A walk through minibinder variants against pea Pi176

The starting design is a 75-residue minibinder that lays two helices against the pea disease resistance response protein Pi176. All structures and changes in binding described here come from prediction, not measurement.

Starting design: SEEESRFIGKFIAKEYFANLKGIIEAGKATEEELRALFEEFLEQYSEYFSEEFVKELRKMFEFSIAYFREVKRRQ

Target: MGVFNVEDEITSVVAPAILYKALVTDADTLTPKVIDAIKSIEIVEGNGGAGTIKKLTFVEDGETKHVLHKVELVDVANLAYNYSIVGGVGFPDTVEKISFEAKLSAGPNGGSIAKLSVKYYTKGDAAAPTEEQLKSDKAKGDGLFKALERYCLAHPDYN

On the binder's first helix, Phe7, Ile8, Phe11 and Ile12 cover the target's Leu153, Ala154 and Pro156, while Glu4 forms a salt bridge with target Arg150. Binder Asn19 and, from the second helix, Tyr45 hydrogen bond to the backbone of target Val13, a loop residue. Binder Gln44 bonds to Thr11 on a target strand, and binder Ile23 and Leu37 meet the target's Pro108 to Gly110 loop. Each step mutates the best design so far and is compared with it.

The first step, Asn19Phe + Leu37Asn, is far inferior by the score. No reliable pose emerges, so explanations rest on the old contacts. Phenylalanine's side chain cannot hydrogen bond to target Val13, and asparagine replaces a hydrophobic neighbour of target Pro108; either could be responsible.

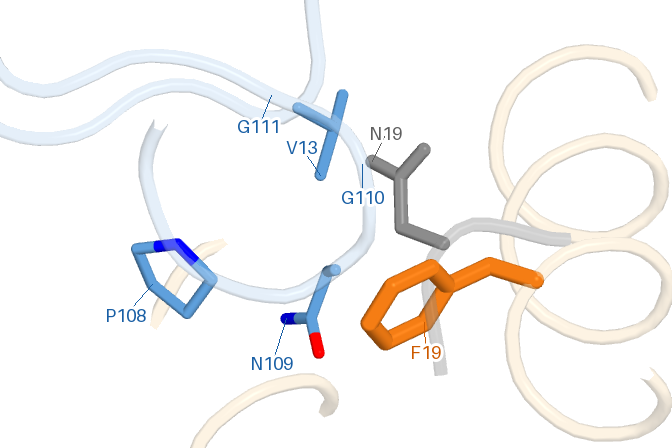
Asn19Phe near target Val13 and Pro108 to Gly111, with the old side chain gray, the new one orange and target residues blue. These views use one predicted model apiece and draw its polar contacts as dashes; the discussion ignores those that don't recur across predictions.

Ile12Phe + Asn19Leu also scores as far inferior, and its placement is uncertain. Leucine is roughly asparagine's size but lacks the bonding amide, while phenylalanine may crowd the spot where binder Ile12 meets target Val13 and Leu153.

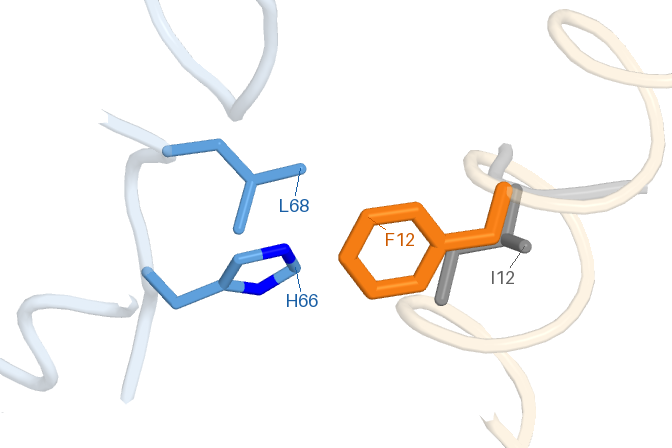
Ile12Phe with target His66 and Leu68, the old binder overlaid on the new pose.

With Asn19His + Tyr45Met, the result is far inferior by the score. Both side chains that bond to the backbone of target Val13 are replaced, and methionine has no hydroxyl to offer target Glu149. That plausibly explains the lack of a dependable pose, though the two effects cannot be separated.

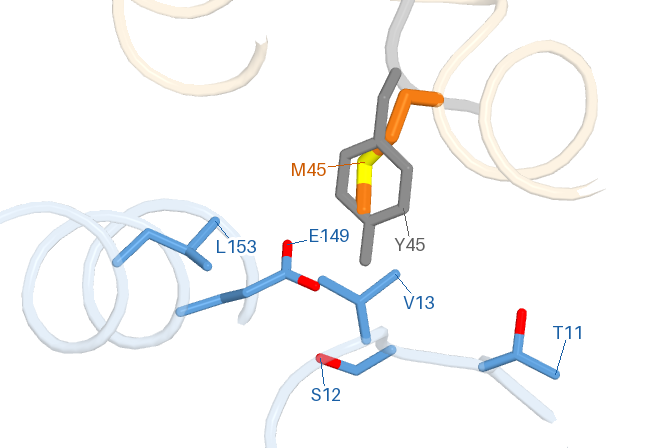
Tyr45Met with target Thr11, Ser12, Val13, Glu149 and Leu153.

Next comes Asn19Thr alone, which is far inferior by the score. Changing this one position is enough to leave the binder without a convincing placement. Threonine is polar, but its short, branched side chain probably cannot reach the backbone of target Val13 as asparagine does.

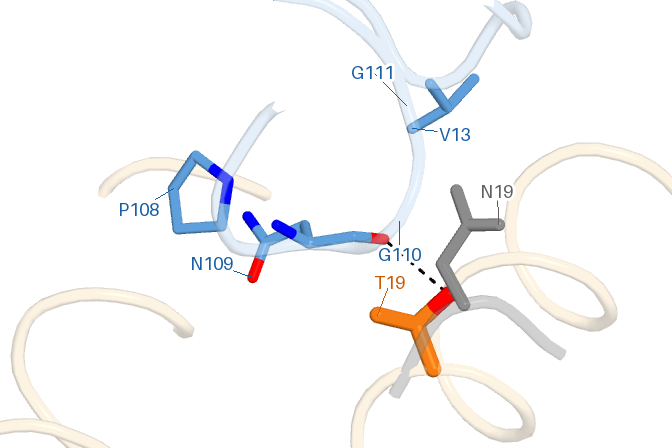
Asn19Thr beside target Val13 and Pro108 to Gly111.

Phe11Val + Tyr45Arg scores as far inferior, so the starting design stays. Valine shrinks the side chain lying on target Leu153 and Pro156, and flexible, charged arginine replaces the tyrosine fitted against target Val13 and Glu149. Without a trustworthy pose, the new contacts are unknown.

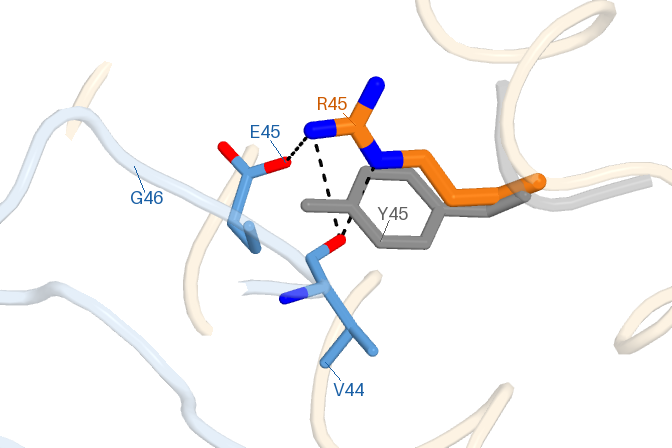
Tyr45Arg with target Val44, Glu45 and Gly46, the old binder overlaid on the new pose.

Phe11Gly + Glu47Ala is far superior by the score, and both mutations are carried forward. Binder Phe11 gives up its packing on target Leu153 and Pro156, and Glu47, on the second helix, its faint contact with target Arg150; neither replacement holds a steady contact. Binder Leu37 gains target Asn109, while binder Ile8 loses target Leu153. These contacts do not explain the gain. Removing the ring may let the helices settle differently, but neither mutation is tested alone.

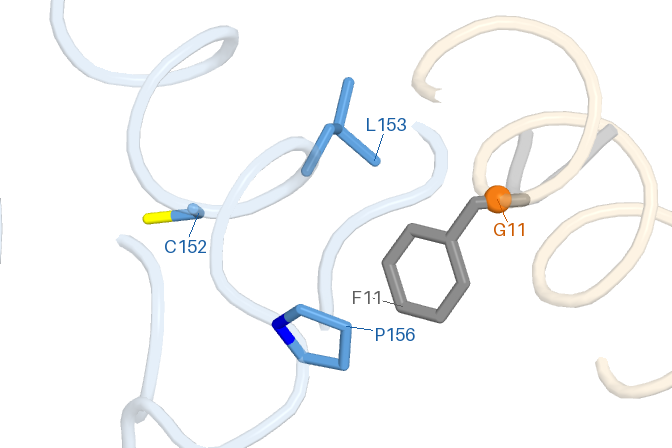
Phe11Gly with target Cys152, Leu153 and Pro156.

Phe7Arg leaves the score about level and is not kept. The ring's packing on target Ala154 and Pro156 gives way to a glancing contact with Ala154, and binder Ile8 regains target Leu153. An aromatic residue seems dispensable here.

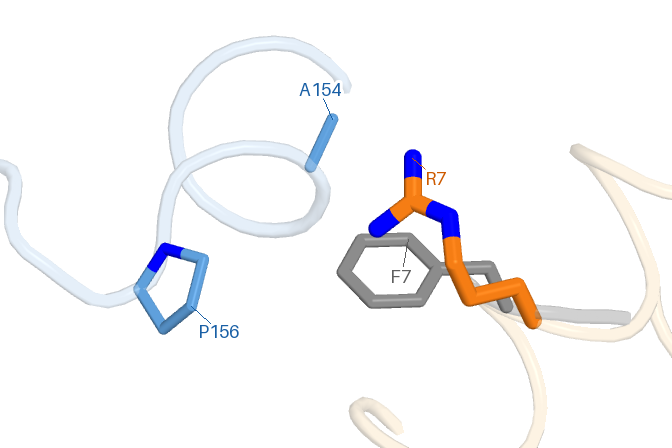
Phe7Arg beside target Ala154 and Pro156.

Ile23Val is slightly superior by the score and joins the best design so far. Isoleucine rests on target Asn109 and Gly110, whereas valine, one carbon smaller, only grazes that loop. Binder Phe7 also loosens from target Ala154. The loop may prefer a little more room, though so small a gain is thin evidence.

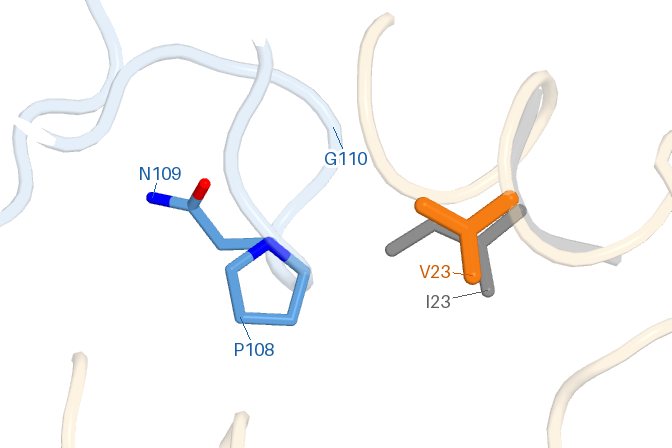
Ile23Val with target Pro108, Asn109 and Gly110.

Ile12Glu + Tyr48Met proves far inferior by the score and yields no reliable pose. Glutamate puts a charge where isoleucine touches hydrophobic target Leu153, which could be costly to bury. Binder Tyr48 only brushes target Arg150, but its replacement may contribute too.

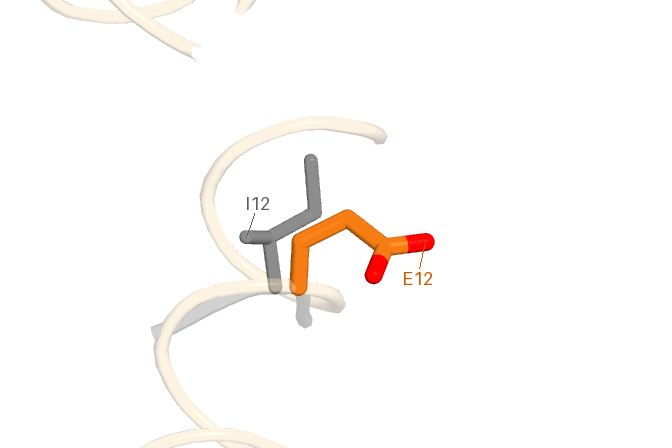
Ile12Glu, the old binder overlaid on the new pose, with no target residue near enough to draw.

For Val23Tyr + Leu37Ser, the score is far inferior. Tyrosine presses on target Pro108 and Asn109, which binder residue 37 now leaves. Binder Asn19 switches its backbone hydrogen bond from target Val13 to target Asn109, and binder Glu15 loses Val13 as well. The new loop contacts appear to be a poor exchange for those at Val13.

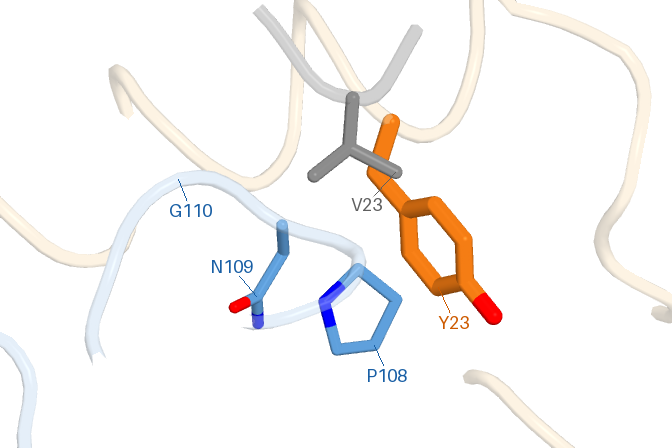
Val23Tyr with target Pro108, Asn109 and Gly110.

Glu15Leu + Leu37Gly scores about the same and is set aside. Leucine lies against target Val13 as glutamate does, suggesting that this contact needs no charge. Glycine gives up most of the packing on target Pro108 and Asn109, while binder Ile8 picks up target Leu153. Unless these changes offset each other, binder Leu37 contributes little.

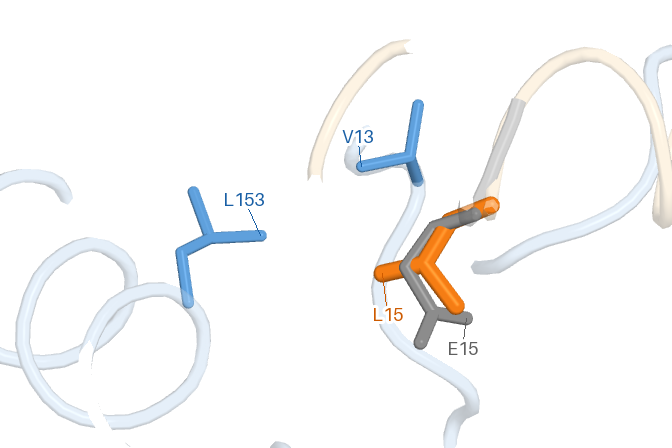
Glu15Leu near target Val13 and Leu153.

Ile12Thr makes no appreciable difference to the score and is not retained. Threonine still touches target Leu153, and binder Phe7, Ile8 and Tyr16 gain contacts with target Ala154, Leu153 and Val13, respectively. A smaller, uncharged, branched side chain apparently suffices.

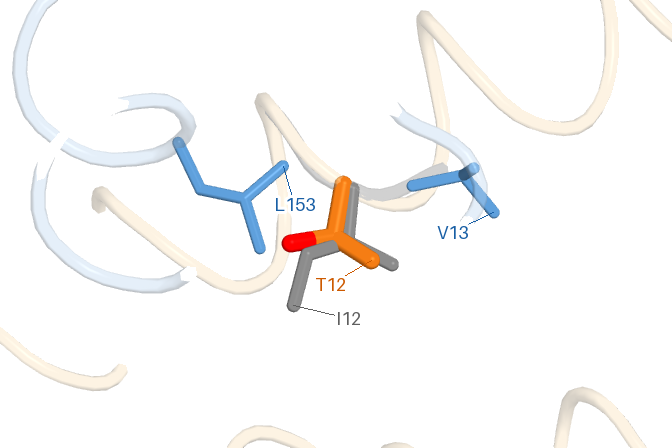
Ile12Thr beside target Val13 and Leu153.

Glu4Asp + Gln44Thr is inferior by the score. Both side chains become shorter: aspartate loses the salt bridge to target Arg150, and threonine loses the hydrogen bonds to the backbone and side chain of target Thr11. New bonds from binder Glu40 to target Thr11 and binder Tyr48 to target Arg150 do not seem to compensate. Reach probably matters at one or both positions.

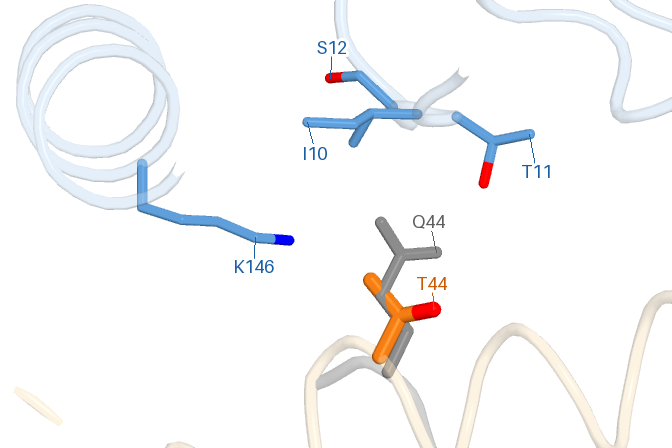
Gln44Thr with target Ile10, Thr11, Ser12 and Lys146.

Asn19Trp comes out far inferior by the score. Tryptophan spreads over target Pro108 to Gly110 and bonds to the Pro108 backbone, but the bond to target Val13 disappears, as does the packing of binder Glu15 and Phe41 there. Binder Phe7, Ile8 and Ile12 all gain contacts, so which contacts form seems to matter more than how many.

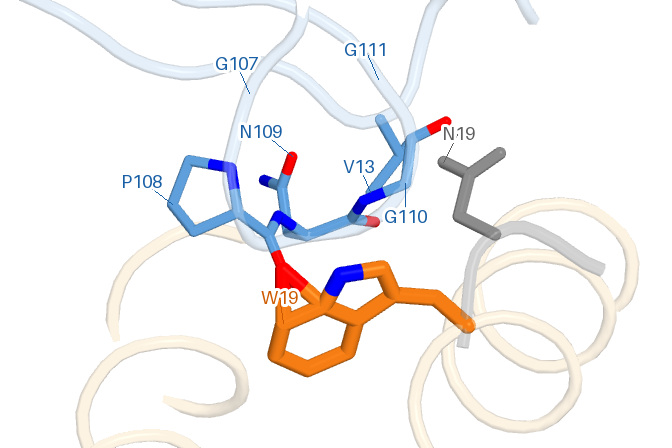
Asn19Trp with target Val13 and Gly107 to Gly111.

Asn19Tyr is likewise far inferior by the score, with no dependable placement. Tyrosine can hydrogen bond, but its hydroxyl sits beyond a rigid ring, probably too far out to reproduce asparagine's bond to target Val13.

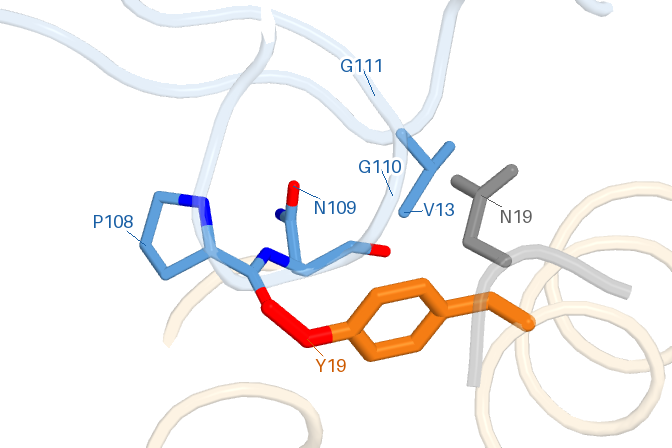
Asn19Tyr near target Val13 and Pro108 to Gly111.

Phe7Arg + Gly11Asn is superior by the score and becomes the best design so far. Positions that had little or no contact now hydrogen bond to the target's backbone, binder Arg7 at target Ala154 and binder Asn11 at target Leu153. Carbonyls near a helix end often lack partners, which would suit these donors. Binder Ile8 also regains target Leu153. Phe7Arg alone was neutral in an earlier background, suggesting that the gain needs Asn11, by itself or with arginine.

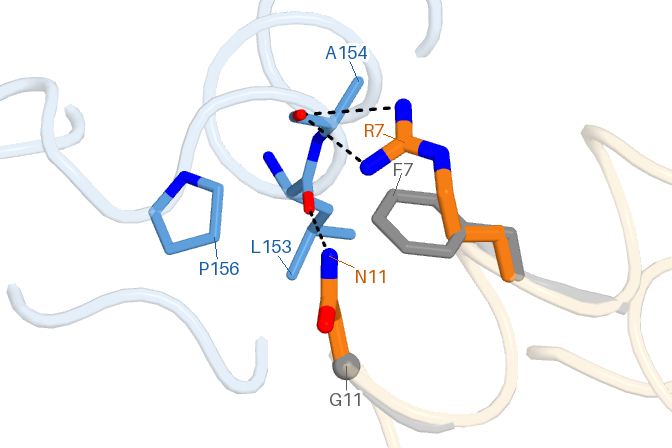
Phe7Arg + Gly11Asn with target Leu153, Ala154 and Pro156.

With Glu4Tyr, the score is essentially unchanged, and glutamate stays. Tyrosine lies against target Arg150, which glutamate by now scarcely reaches. However, binder Arg7 loses its bond to target Ala154, and binder Ile8 and Tyr48 lose packing on target Leu153 and Arg150, respectively. Gains and losses may cancel.

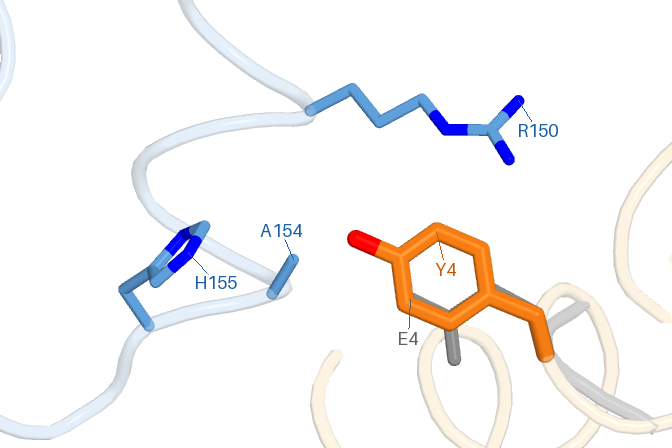
Glu4Tyr with target Arg150, Ala154 and His155.

Val23Asn + Tyr48Gln is far inferior by the score. Asparagine turns a light touch into hydrogen bonds with target Asn109 and the backbone of target Pro108, while glutamine trades packing on target Arg150 for a hydrogen bond. The contacts alone do not explain the drop; perhaps the new bonds fail to repay the cost of stripping water from polar groups.

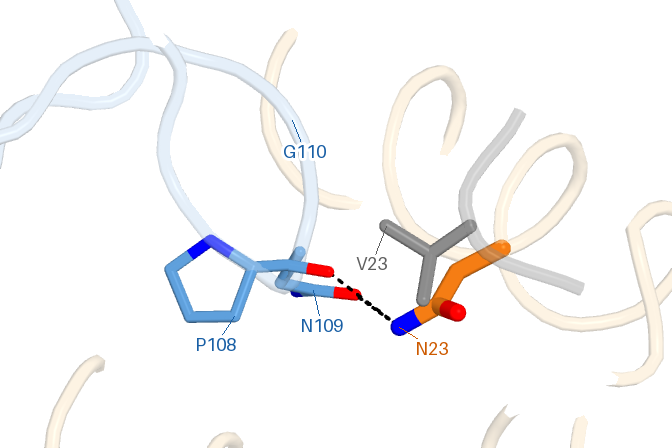
Val23Asn beside target Pro108, Asn109 and Gly110.

Val23Ala + Thr30Ser scores as inferior and is dropped. Alanine, though smaller than valine, settles against target Asn109, as does binder Asn19. Binder Tyr16 gains target Val13, and binder Tyr48 leaves target Arg150, suggesting a small shift in seating. Binder residue 30 lies in a loop with no steady target contact before or after, but could still affect the fold.

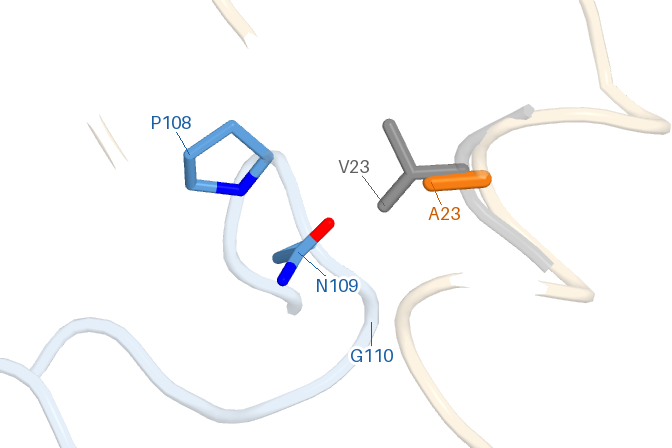
Val23Ala with target Pro108, Asn109 and Gly110.

The best design overall carries Phe7Arg + Phe11Asn + Ile23Val + Glu47Ala. It is far superior to the start by the score, and its interface is predicted with confidence.

Final design: SEEESRRIGKNIAKEYFANLKGVIEAGKATEEELRALFEEFLEQYSAYFSEEFVKELRKMFEFSIAYFREVKRRQ

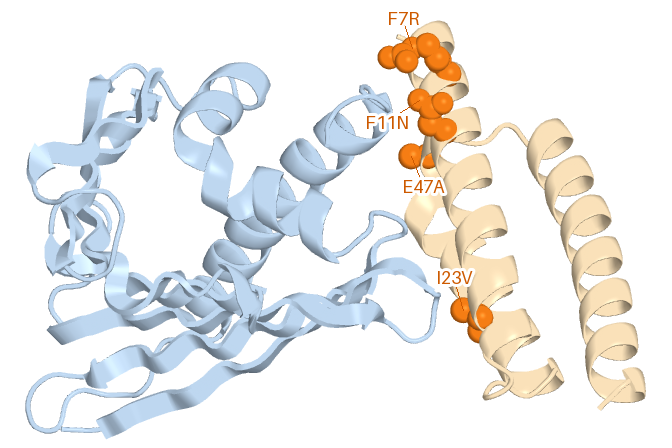
The final complex, with the target pale blue, the binder pale orange and side chains that differ from the start as orange spheres.

The predictions favor a binder anchored around target Val13. Binder Asn19 is the clearest requirement: its compact amide bonds to that backbone, and every variant replacing it fares far worse, including the single changes to threonine, tryptophan and tyrosine. The favored interface also keeps binder Tyr45 bonded to target Val13 and Glu149, binder Gln44 reaching target Thr11, and binder Glu15 and Phe41 packed against Val13. Evidence for these is weaker, since Phe41 is never changed and the others change only in pairs.

Near target Leu153 and Ala154, the predictions favor hydrogen bond donors at binder positions 7 and 11 over the starting aromatic pair, supported by Ile8 and an uncharged, branched residue at 12. Beside the target's Pro108 loop they favor a modest hydrophobic residue at binder position 23, with valine slightly ahead of isoleucine. Binder positions 4, 15 and 37 appear more tolerant. The main thing to avoid is disturbing the backbone bonds to target Val13. Paired mutations also caution against a charge at binder position 12, a bulky, polar or very small residue at 23, a shortened side chain at 44 and the loss of Tyr48.